# Side-chain substitutions at the interface of a nanobody and a phosphotransferase IIB component

The starting design was a 120-residue nanobody that sat side-on against the N-acetylglucosamine-specific IIB component of an Arcanobacterium PTS system, engaging it through framework residues as well as all three CDRs.

Target sequence: MKLFADEVVLGLGGRDNVLEVTPAYTRIRVEVASLALVNEDLLRAAGAIGIVRQKGHVHLIIGSQANELAEQLSASCVSLRTDSRSLR

Starting design: QVQLQESGGGLVQPGGSLRLSCAASGFTFSSRVMYWVRQAPEKGLEWVSTIKSSGDDTYYKDSVKGRFTVSRDNAKNTLYLQMNSLKPEDAAQYYCATRDDSYVNGPLYRGQGTQVTVSS

Predicted complex (target, then binder):
């Protein structure tokens, strides 16, 4: 299953809503500023298999691409500065 | 078996408009979430737009929001992308796509694509 980081970011409430991303096996844990901005319907449309809300964060069940998606989300949302070399 | 065929691409000037069409067959189009994605030379595949099965819920990449409109005609099994105010950065091969929701980690299916070229 191929998930697009830009679509997932929109489903997570936008770049500024994503504070930290941690992969674990087939899941990613996403700390968010506001759970109210998380659009579960869009995350499912983007390919998330499951979505679990908890205090201050959301777990997305992604499958085998969890590590790759977490890298992309971290690069896009979590304190990356514009510099000379892009991510891999 | 999913079959998707894009059409409507072409050469336009900056600021111009194009309407892309995607003919779908081999699956229940009216129950499926559909996507537009694009790929420029030497770049990866980029998400452009998502439309849910009823056509009422639409989502756009920030850089195209307000200029592009995705729509669908479930009676004709056809997906559309109206592209207005085209910019050179919009030039790419455009694909319609869908996911097989019967499989965990199933592939993204897409057609052959249609080329959009924006002249300088």
């Amino acid at each position: 299953m191929k998930l697009f980081a830009d679509e997932v970011v929109l489903g997570l409430g936008g770049r500024d809503n994503v504070l930290e991303v941690t992969p674990a096996y087939t899941r990613i844990r996403v700390e968010v500023a506001s759970l109210a901005l998380v659009n579960e319907d869009l995350l499912r449309a983007a390919g998330a298999i499951g979505i679990v809300r908890q205090k201050g964060h959301v777990h997305l069940i992604i499958g085998s691409q969890a590590n790759e998606l977490a890298e992309q989300l971290s690069a896009s949302c979590v304190s990356l500065r514009t510099d000379s070399r892009s991510l891999r | 078996q999913v079959q998707l065929q894009e059409s409507g691409g072409g050469l336009v000037q900056p600021g111009g408009s194009l309407r892309l069409s995607c003919a779908a067959s081999g699956f229940t189009f009216s129950s499926r979430v559909m996507y537009w994605v694009r790929q420029a030379p030497e770049k990866g595949l980029e998400w452009v737009s998502t439309i849910k099965s009823s056509g009422d819920d639409t989502y756009y990449k920030d850089s195209v929001k307000g200029r592009f409109t995705v729509s669908r005609d479930n009676a004709k099994n056809t997906l559309y992308l109206q592209m207005n105010s085209l910019k050179p950065e919009d030039a790419a091969q455009y694909y319609c796509a869908t996911r097989d929701d019967s499989y965990v980690n199933g592939p993204l299916y897409r057609g052959q694509g249609t080329q959009v070229t924006v002249s300088s």

Residues are numbered sequentially along each chain, not by an antibody scheme. The binder's Val37, Leu45, Trp47 and Leu108 gathered around target Phe4, and its Lys61 formed a salt bridge with target Asp6. CDR1 and CDR2 faced the target helices carrying Glu7 and Ala45, while CDR3 reached the target's N-terminus and Ile49. All structures were computed, and each effect reflects a prediction of interface quality rather than a measurement. Each trial modified the best design so far, called the parent.

1. V33Y and K52L replaced a CDR1 valine resting on target Ala45 and a CDR2 lysine paired with target Asp41. Predicted affinity was far higher, and the variant became the parent. Tyr33 stayed on Ala45, Leu52 only grazed Asp41 and Ala45, and binder Trp47, Thr50 and Arg99 gained contacts with target Glu7, Leu42 and Ala45, respectively. The salt bridge appeared dispensable, and the pair may have improved the overall seating, although neither substitution was tested alone.

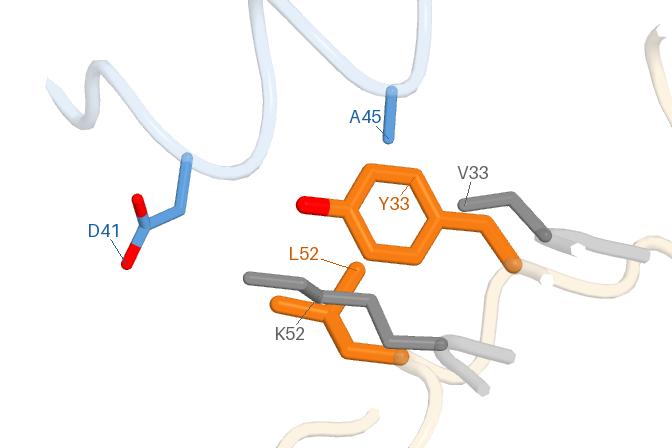
V33Y and K52L beside target Asp41 and Ala45, with old side chains gray, new ones orange and target residues blue. The close-ups each come from a single predicted structure, whose polar contacts are dashed; only those that persist from model to model count as bonds in the text.

2. Y59T altered a CDR2 tyrosine that lay against target Leu10, Asn39 and Leu42 and hydrogen-bonded to Asn39. It came with N105T, at a CDR3 asparagine that touched target Met1 and Ile49 and bonded to the Ile62 backbone. The modelled interaction got much weaker. No reliable pose emerged, leaving the cause unresolved.

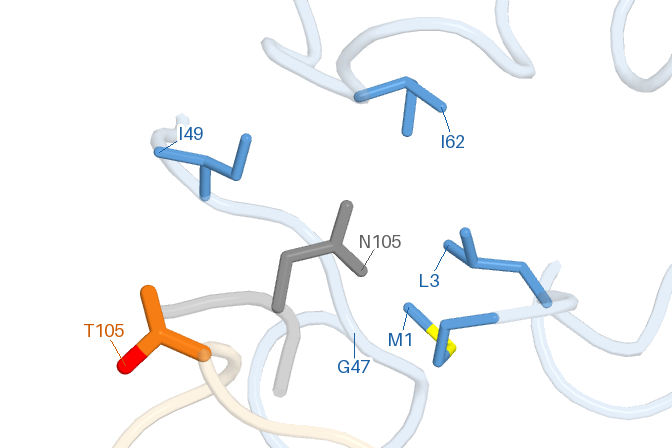
N105T, overlaid on the parent's pose, with target Met1, Ile49 and Ile62.

3. Y59V changed only the tyrosine spanning target Leu10, Asn39 and Leu42. It was predicted to weaken binding greatly. Val59 still met both leucines but lost Asn39, while binder Trp47 lost its hydrogen bond to target Glu7 and binder Thr50 its packing against Leu42. Tyrosine's reach and hydroxyl probably supplied what a short aliphatic group could not.

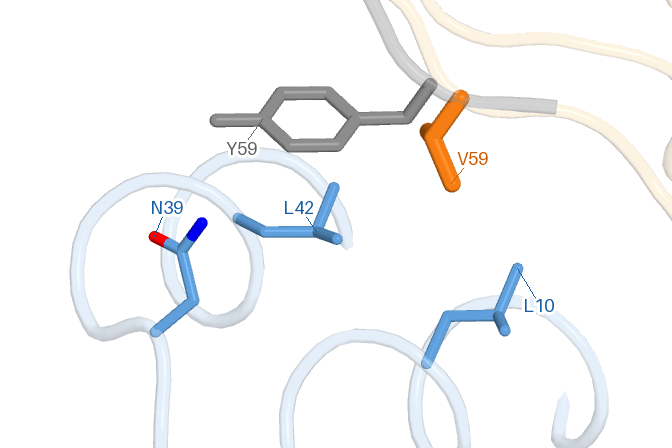
Y59V with target Leu10, Asn39 and Leu42.

4. L52F enlarged the leucine skimming target Asp41 and Ala45, and N105Y replaced the asparagine contacting target Met1, Ile49 and Ile62. The pair was predicted to be neutral and was not kept. Phe52 settled against target Asp41 and Leu42, whereas Tyr105 retained only Ile49. New packing may have offset the lost backbone hydrogen bond and packing lost elsewhere.

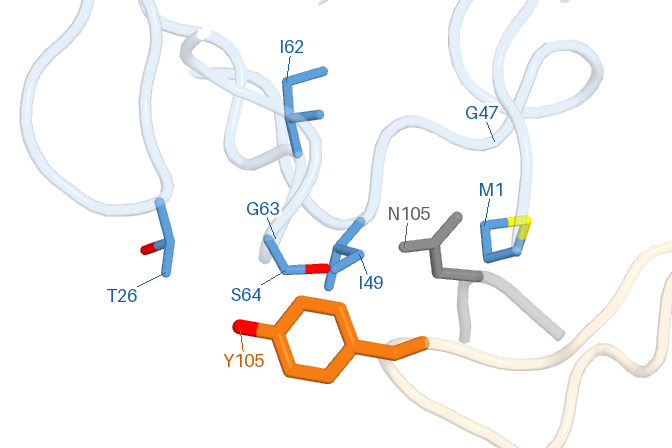
N105Y with target residues including Met1, Ile49 and Ile62.

5. Y33V reverted the tyrosine on target Ala45, while L52H replaced the leucine at the edge of target Asp41 and Ala45. Predicted affinity was much lower. The variant could not be placed with confidence, so contacts could not distinguish the effect of the smaller valine from that of the more polar histidine.

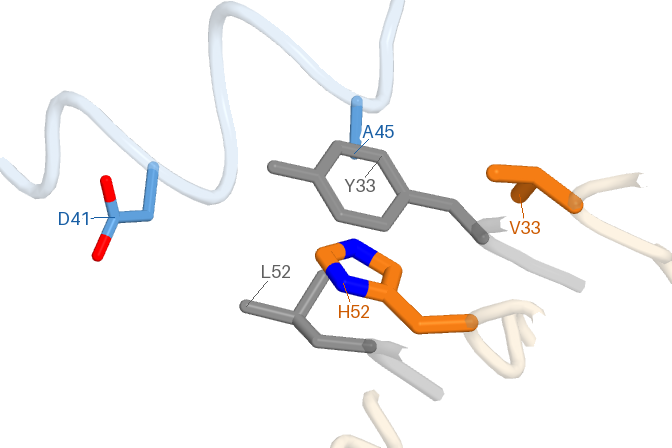
Y33V and L52H with target Asp41 and Ala45.

6. D57Q removed the charge from a CDR2 residue with no persistent target contact. The modelled interaction was essentially unchanged, and the parent stood. Gln57 brushed target Asp41, and elsewhere binder Asn105 gained target Gly47 as binder Thr50 lost target Leu42. Position 57 was probably too peripheral for this change to matter.

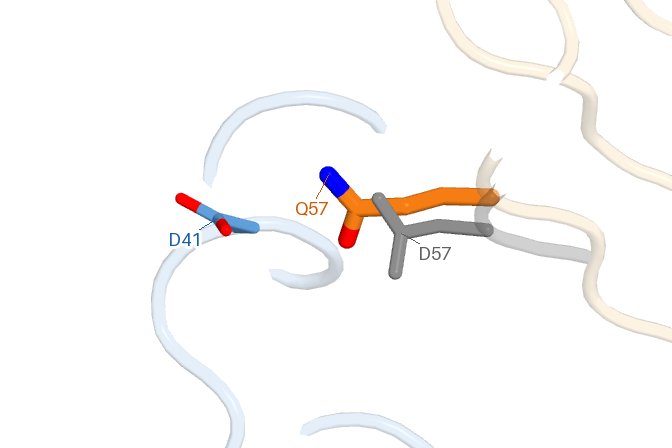
D57Q with target Asp41.

7. In CDR3, R99W replaced an arginine hydrogen-bonded to the backbone of target Ala45 and Ala46, and V104L lengthened a valine lying on target Ile49. Together they were expected to hurt severely, and no dependable pose was found. Tryptophan cannot reproduce arginine's array of hydrogen-bond donors, a plausible cause that this trial did not isolate.

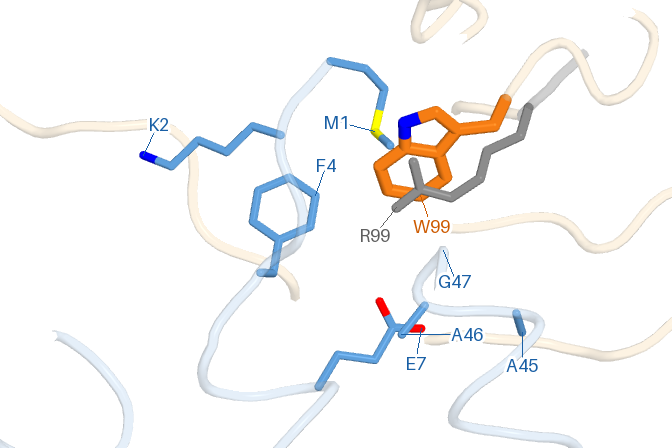
R99W, overlaid on the parent's pose, with target Lys2, Phe4, Ala45 and Ala46.

8. N105E and P107E placed glutamates in CDR3, where the asparagine had contacted target Met1, Ile49 and Ile62 and the proline had no regular partner. The pair was predicted to be beneficial and was carried forward. Glu105 lay against target Gly63 and hydrogen-bonded to the backbone and side chain of target Ser64, while Glu107 just reached Met1. A carboxylate suits such amide and hydroxyl donors, although replacing the proline may also have helped the loop adjust.

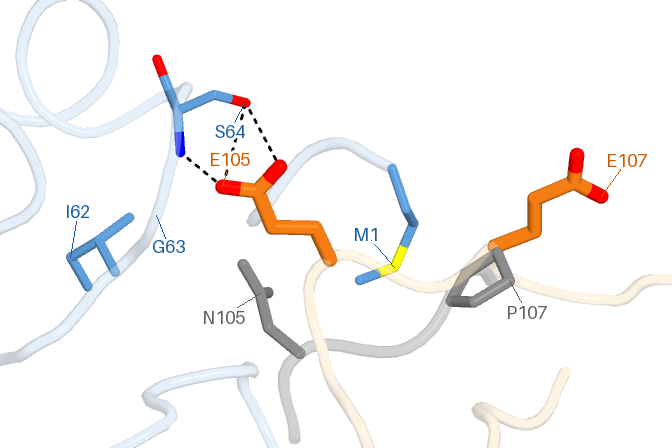
N105E and P107E with target Met1, Ile62, Gly63 and Ser64, the earlier binder overlaid on the variant's pose.

9. T50E changed a CDR2 threonine that hydrogen-bonded to target Glu7 and touched target Leu42, and L52K restored lysine where leucine had grazed target Asp41 and Ala45. Binding was predicted to weaken sharply, with no well-defined pose. A longer, acidic side chain beside Glu7 could have caused crowding and repulsion, though the lysine may have contributed.

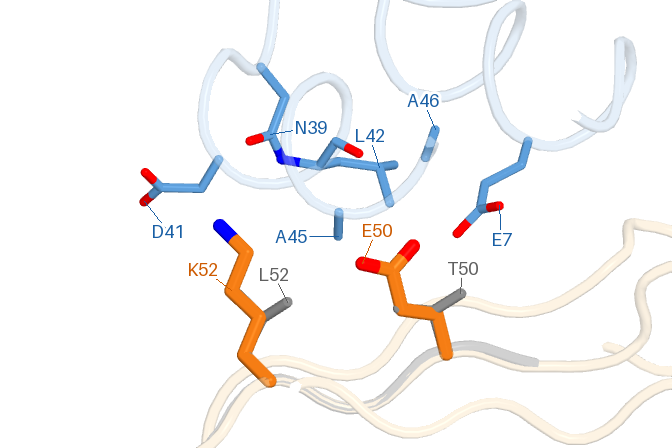
T50E and L52K, overlaid on the parent's pose, with target Glu7, Asp41, Leu42 and Ala45.

10. D101F exchanged a CDR3 aspartate that made no lasting contact for an aromatic residue. The modelled interaction got stronger, and this variant became the parent. Phe101 packed against target Ala45, as binder Tyr33 and Tyr35 did. The ring probably helped bury this small nonpolar patch, and removing the charge may also have mattered.

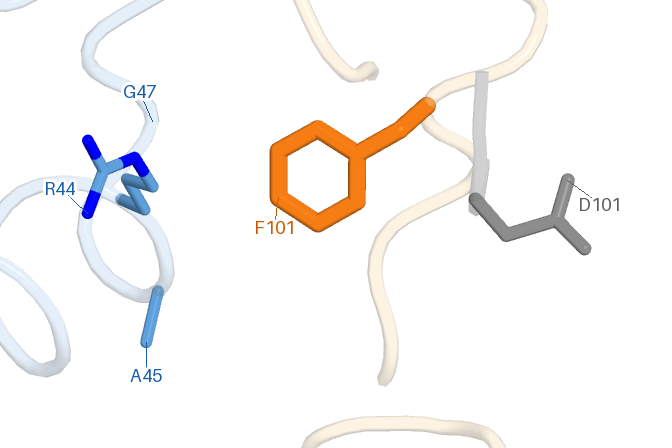
D101F with target Arg44, Ala45 and Gly47.

11. F101M replaced the ring on target Ala45, and E105L replaced a glutamate that, in this parent, only skirted target Ile49 and Ile62 to Ser64. Predicted affinity was lower. Met101 found no stable contact, while Leu105 rested on Ile49. That added packing apparently did not make up for losing the ring, the carboxylate or both.

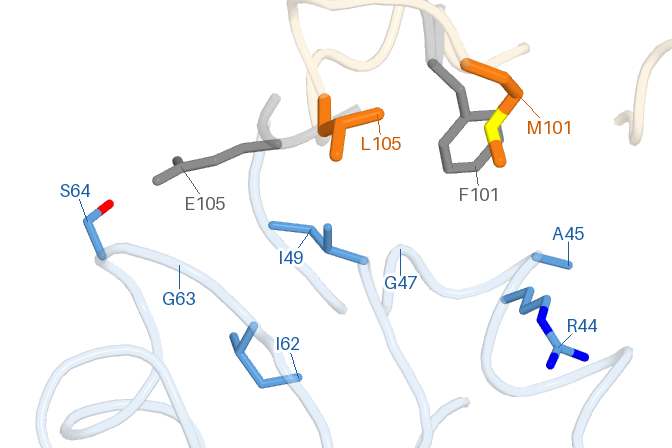
F101M and E105L with target Ala45, Ile49 and Ile62 to Ser64.

12. L52G removed the side chain bordering target Asp41 and Ala45, and R99K replaced the arginine bonded to the backbone of target Lys2, Ala45 and Ala46. The combination was predicted to be strongly deleterious. Gly52 made no consistent contact, and Lys99 lost the Ala45 bond while gaining target Phe4 and a salt bridge to target Glu7. Binder Tyr35, Trp47 and Thr50 also lost contacts, and binder Glu46 approached the like-charged target Asp6. Either substitution may have shifted the seating.

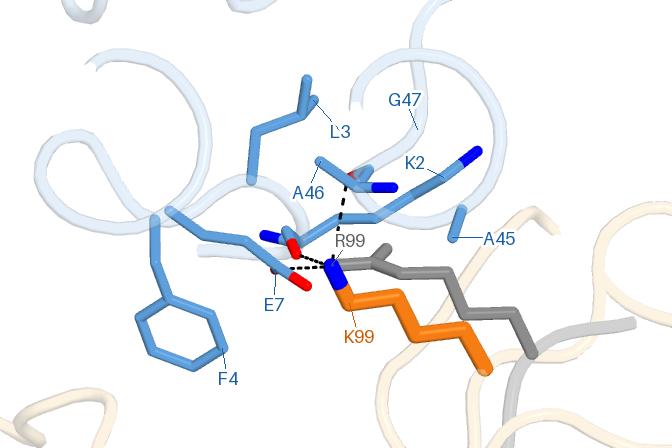
R99K with target Lys2, Phe4, Glu7, Ala45 and Ala46.

13. T50V removed the hydroxyl bonded to target Glu7, and R99S shortened the arginine bridging target Lys2, Ala45 and Ala46. The modelled interaction became far weaker, and the pose was uncertain. Both substitutions took away hydrogen-bond donors used at the interface, so either could have been responsible.

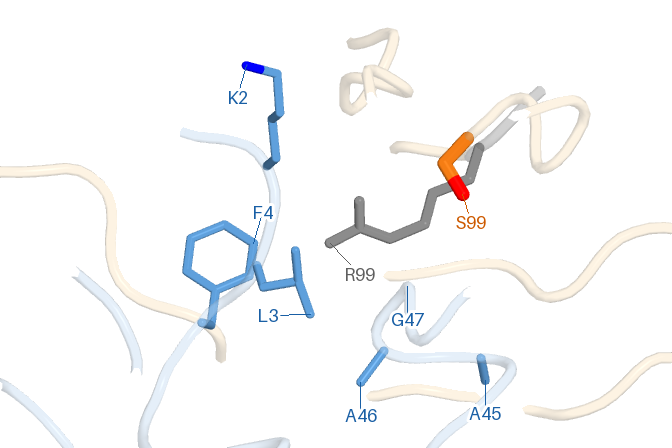
R99S, overlaid on the parent's pose, with target Lys2, Ala45 and Ala46.

14. T50R and Y59E introduced charges where threonine had met target Glu7 and Leu42 and tyrosine had covered target Leu10, Asn39 and Leu42. They were expected to hurt greatly. No trustworthy placement resulted, but charged groups were probably a poor match for the leucine patch.

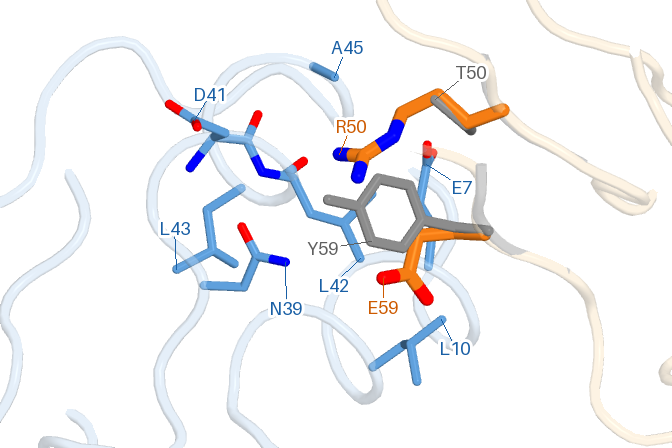
T50R and Y59E, overlaid on the parent's pose, with target Glu7, Leu10, Asn39 and Leu42.

15. Y59M put a flexible, nonpolar chain in place of the tyrosine on target Leu10, Asn39 and Leu42. Predicted affinity was far lower. Met59 touched target Glu7 and Leu42 but gave up Leu10 and Asn39. As with valine, hydrophobicity alone seemed insufficient without the ring and its hydroxyl.

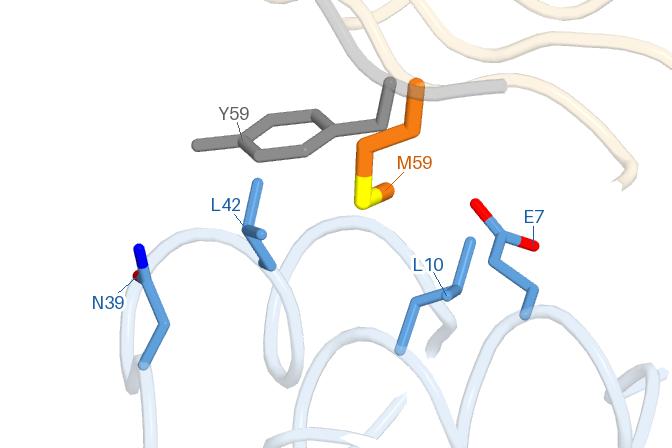
Y59M with target Glu7, Leu10, Asn39 and Leu42.

16. Y33R exchanged the tyrosine on target Ala45 for arginine. This was predicted to weaken binding substantially, although Arg33 kept Ala45 and also reached target Arg44. Placing a positive charge against another arginine and a nonpolar patch may have outweighed the added contact.

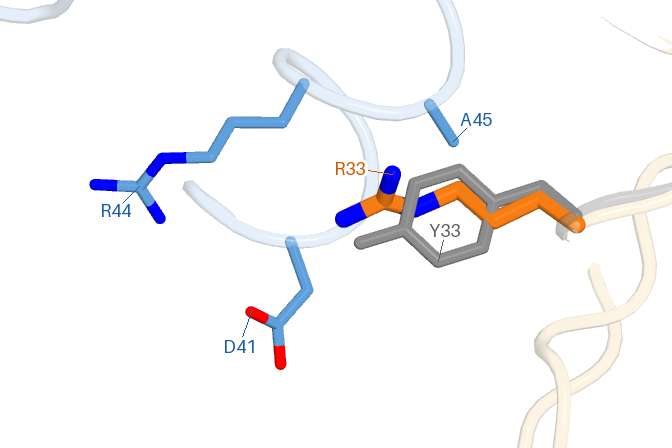
Y33R with target Asp41, Arg44 and Ala45.

17. Y33V and F101V reduced two aromatic residues on target Ala45 to valines. The modelled interaction got weaker. Val33 still touched Ala45, Val101 did not, and binder Thr50 and Tyr59 lost packing against target Leu42 and Asn39, respectively. The smaller side chains presumably covered the helix less fully.

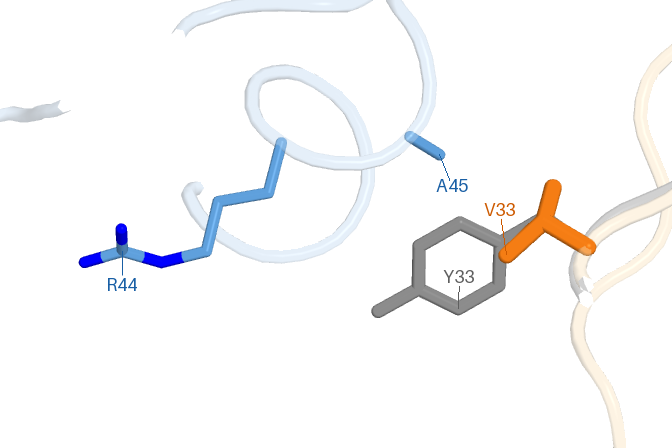
Y33V with target Arg44 and Ala45.

18. Y33V, again removing the ring on target Ala45, was paired with V104L at a valine that no longer held a target contact. The pair was predicted to be deleterious. Val33 kept Ala45, Leu104 scarcely reached target Ile49, and binder Tyr59 again lost packing against target Asn39. This recurrence suggested that Tyr33 helped position CDR2, though Y33V was never tested alone.

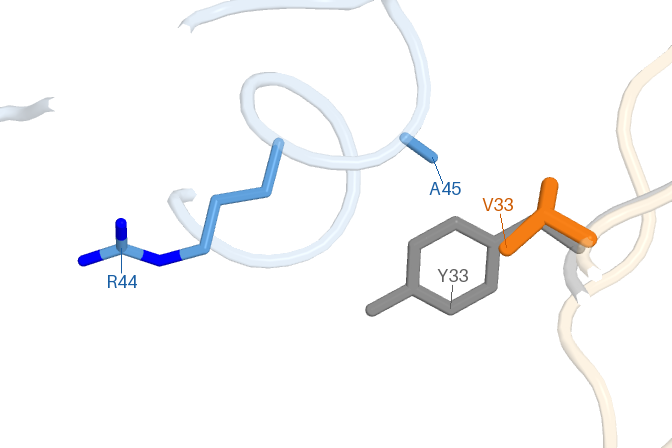
Y33V beside target Arg44 and Ala45.

The best design overall came from trial 10 and carried V33Y, K52L, D101F, N105E and P107E. Its predicted affinity was far higher than that of the starting design, and its interface was modelled with confidence.

Final design: QVQLQESGGGLVQPGGSLRLSCAASGFTFSSRYMYWVRQAPEKGLEWVSTILSSGDDTYYKDSVKGRFTVSRDNAKNTLYLQMNSLKPEDAAQYYCATRDFSYVEGELYRGQGTQVTVSS

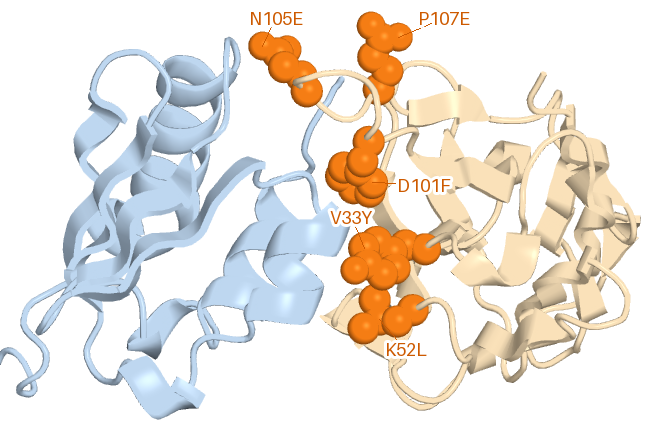
The final complex, with the target pale blue, the binder pale orange and side chains differing from the start as orange spheres.

Against this target, the predictions favored a binder that covered nonpolar patches and supplied well-placed hydrogen bonds. Binder Val37, Leu45, Trp47 and Leu108 surrounded target Phe4, and binder Lys61 paired with target Asp6, although none of these was varied. The clearest preference was for tyrosine at binder position 59, spanning target Leu10 and Leu42 while bonding to target Asn39. Aromatic residues at positions 33 and 101 were favored over target Ala45. Paired substitutions, which gave less direct evidence, supported a small hydroxyl-bearing residue at 50 for target Glu7, arginine at 99 for the target backbone, and leucine or perhaps phenylalanine at 52. Glutamates at 105 and 107 were favored together but made no firm contact in the final model.

The predictions disfavored aliphatic replacements for Tyr59, arginine at 33, and every combination that altered Thr50 or Arg99. An added salt bridge or packing contact was not enough to raise predicted affinity when the surrounding contacts were disturbed.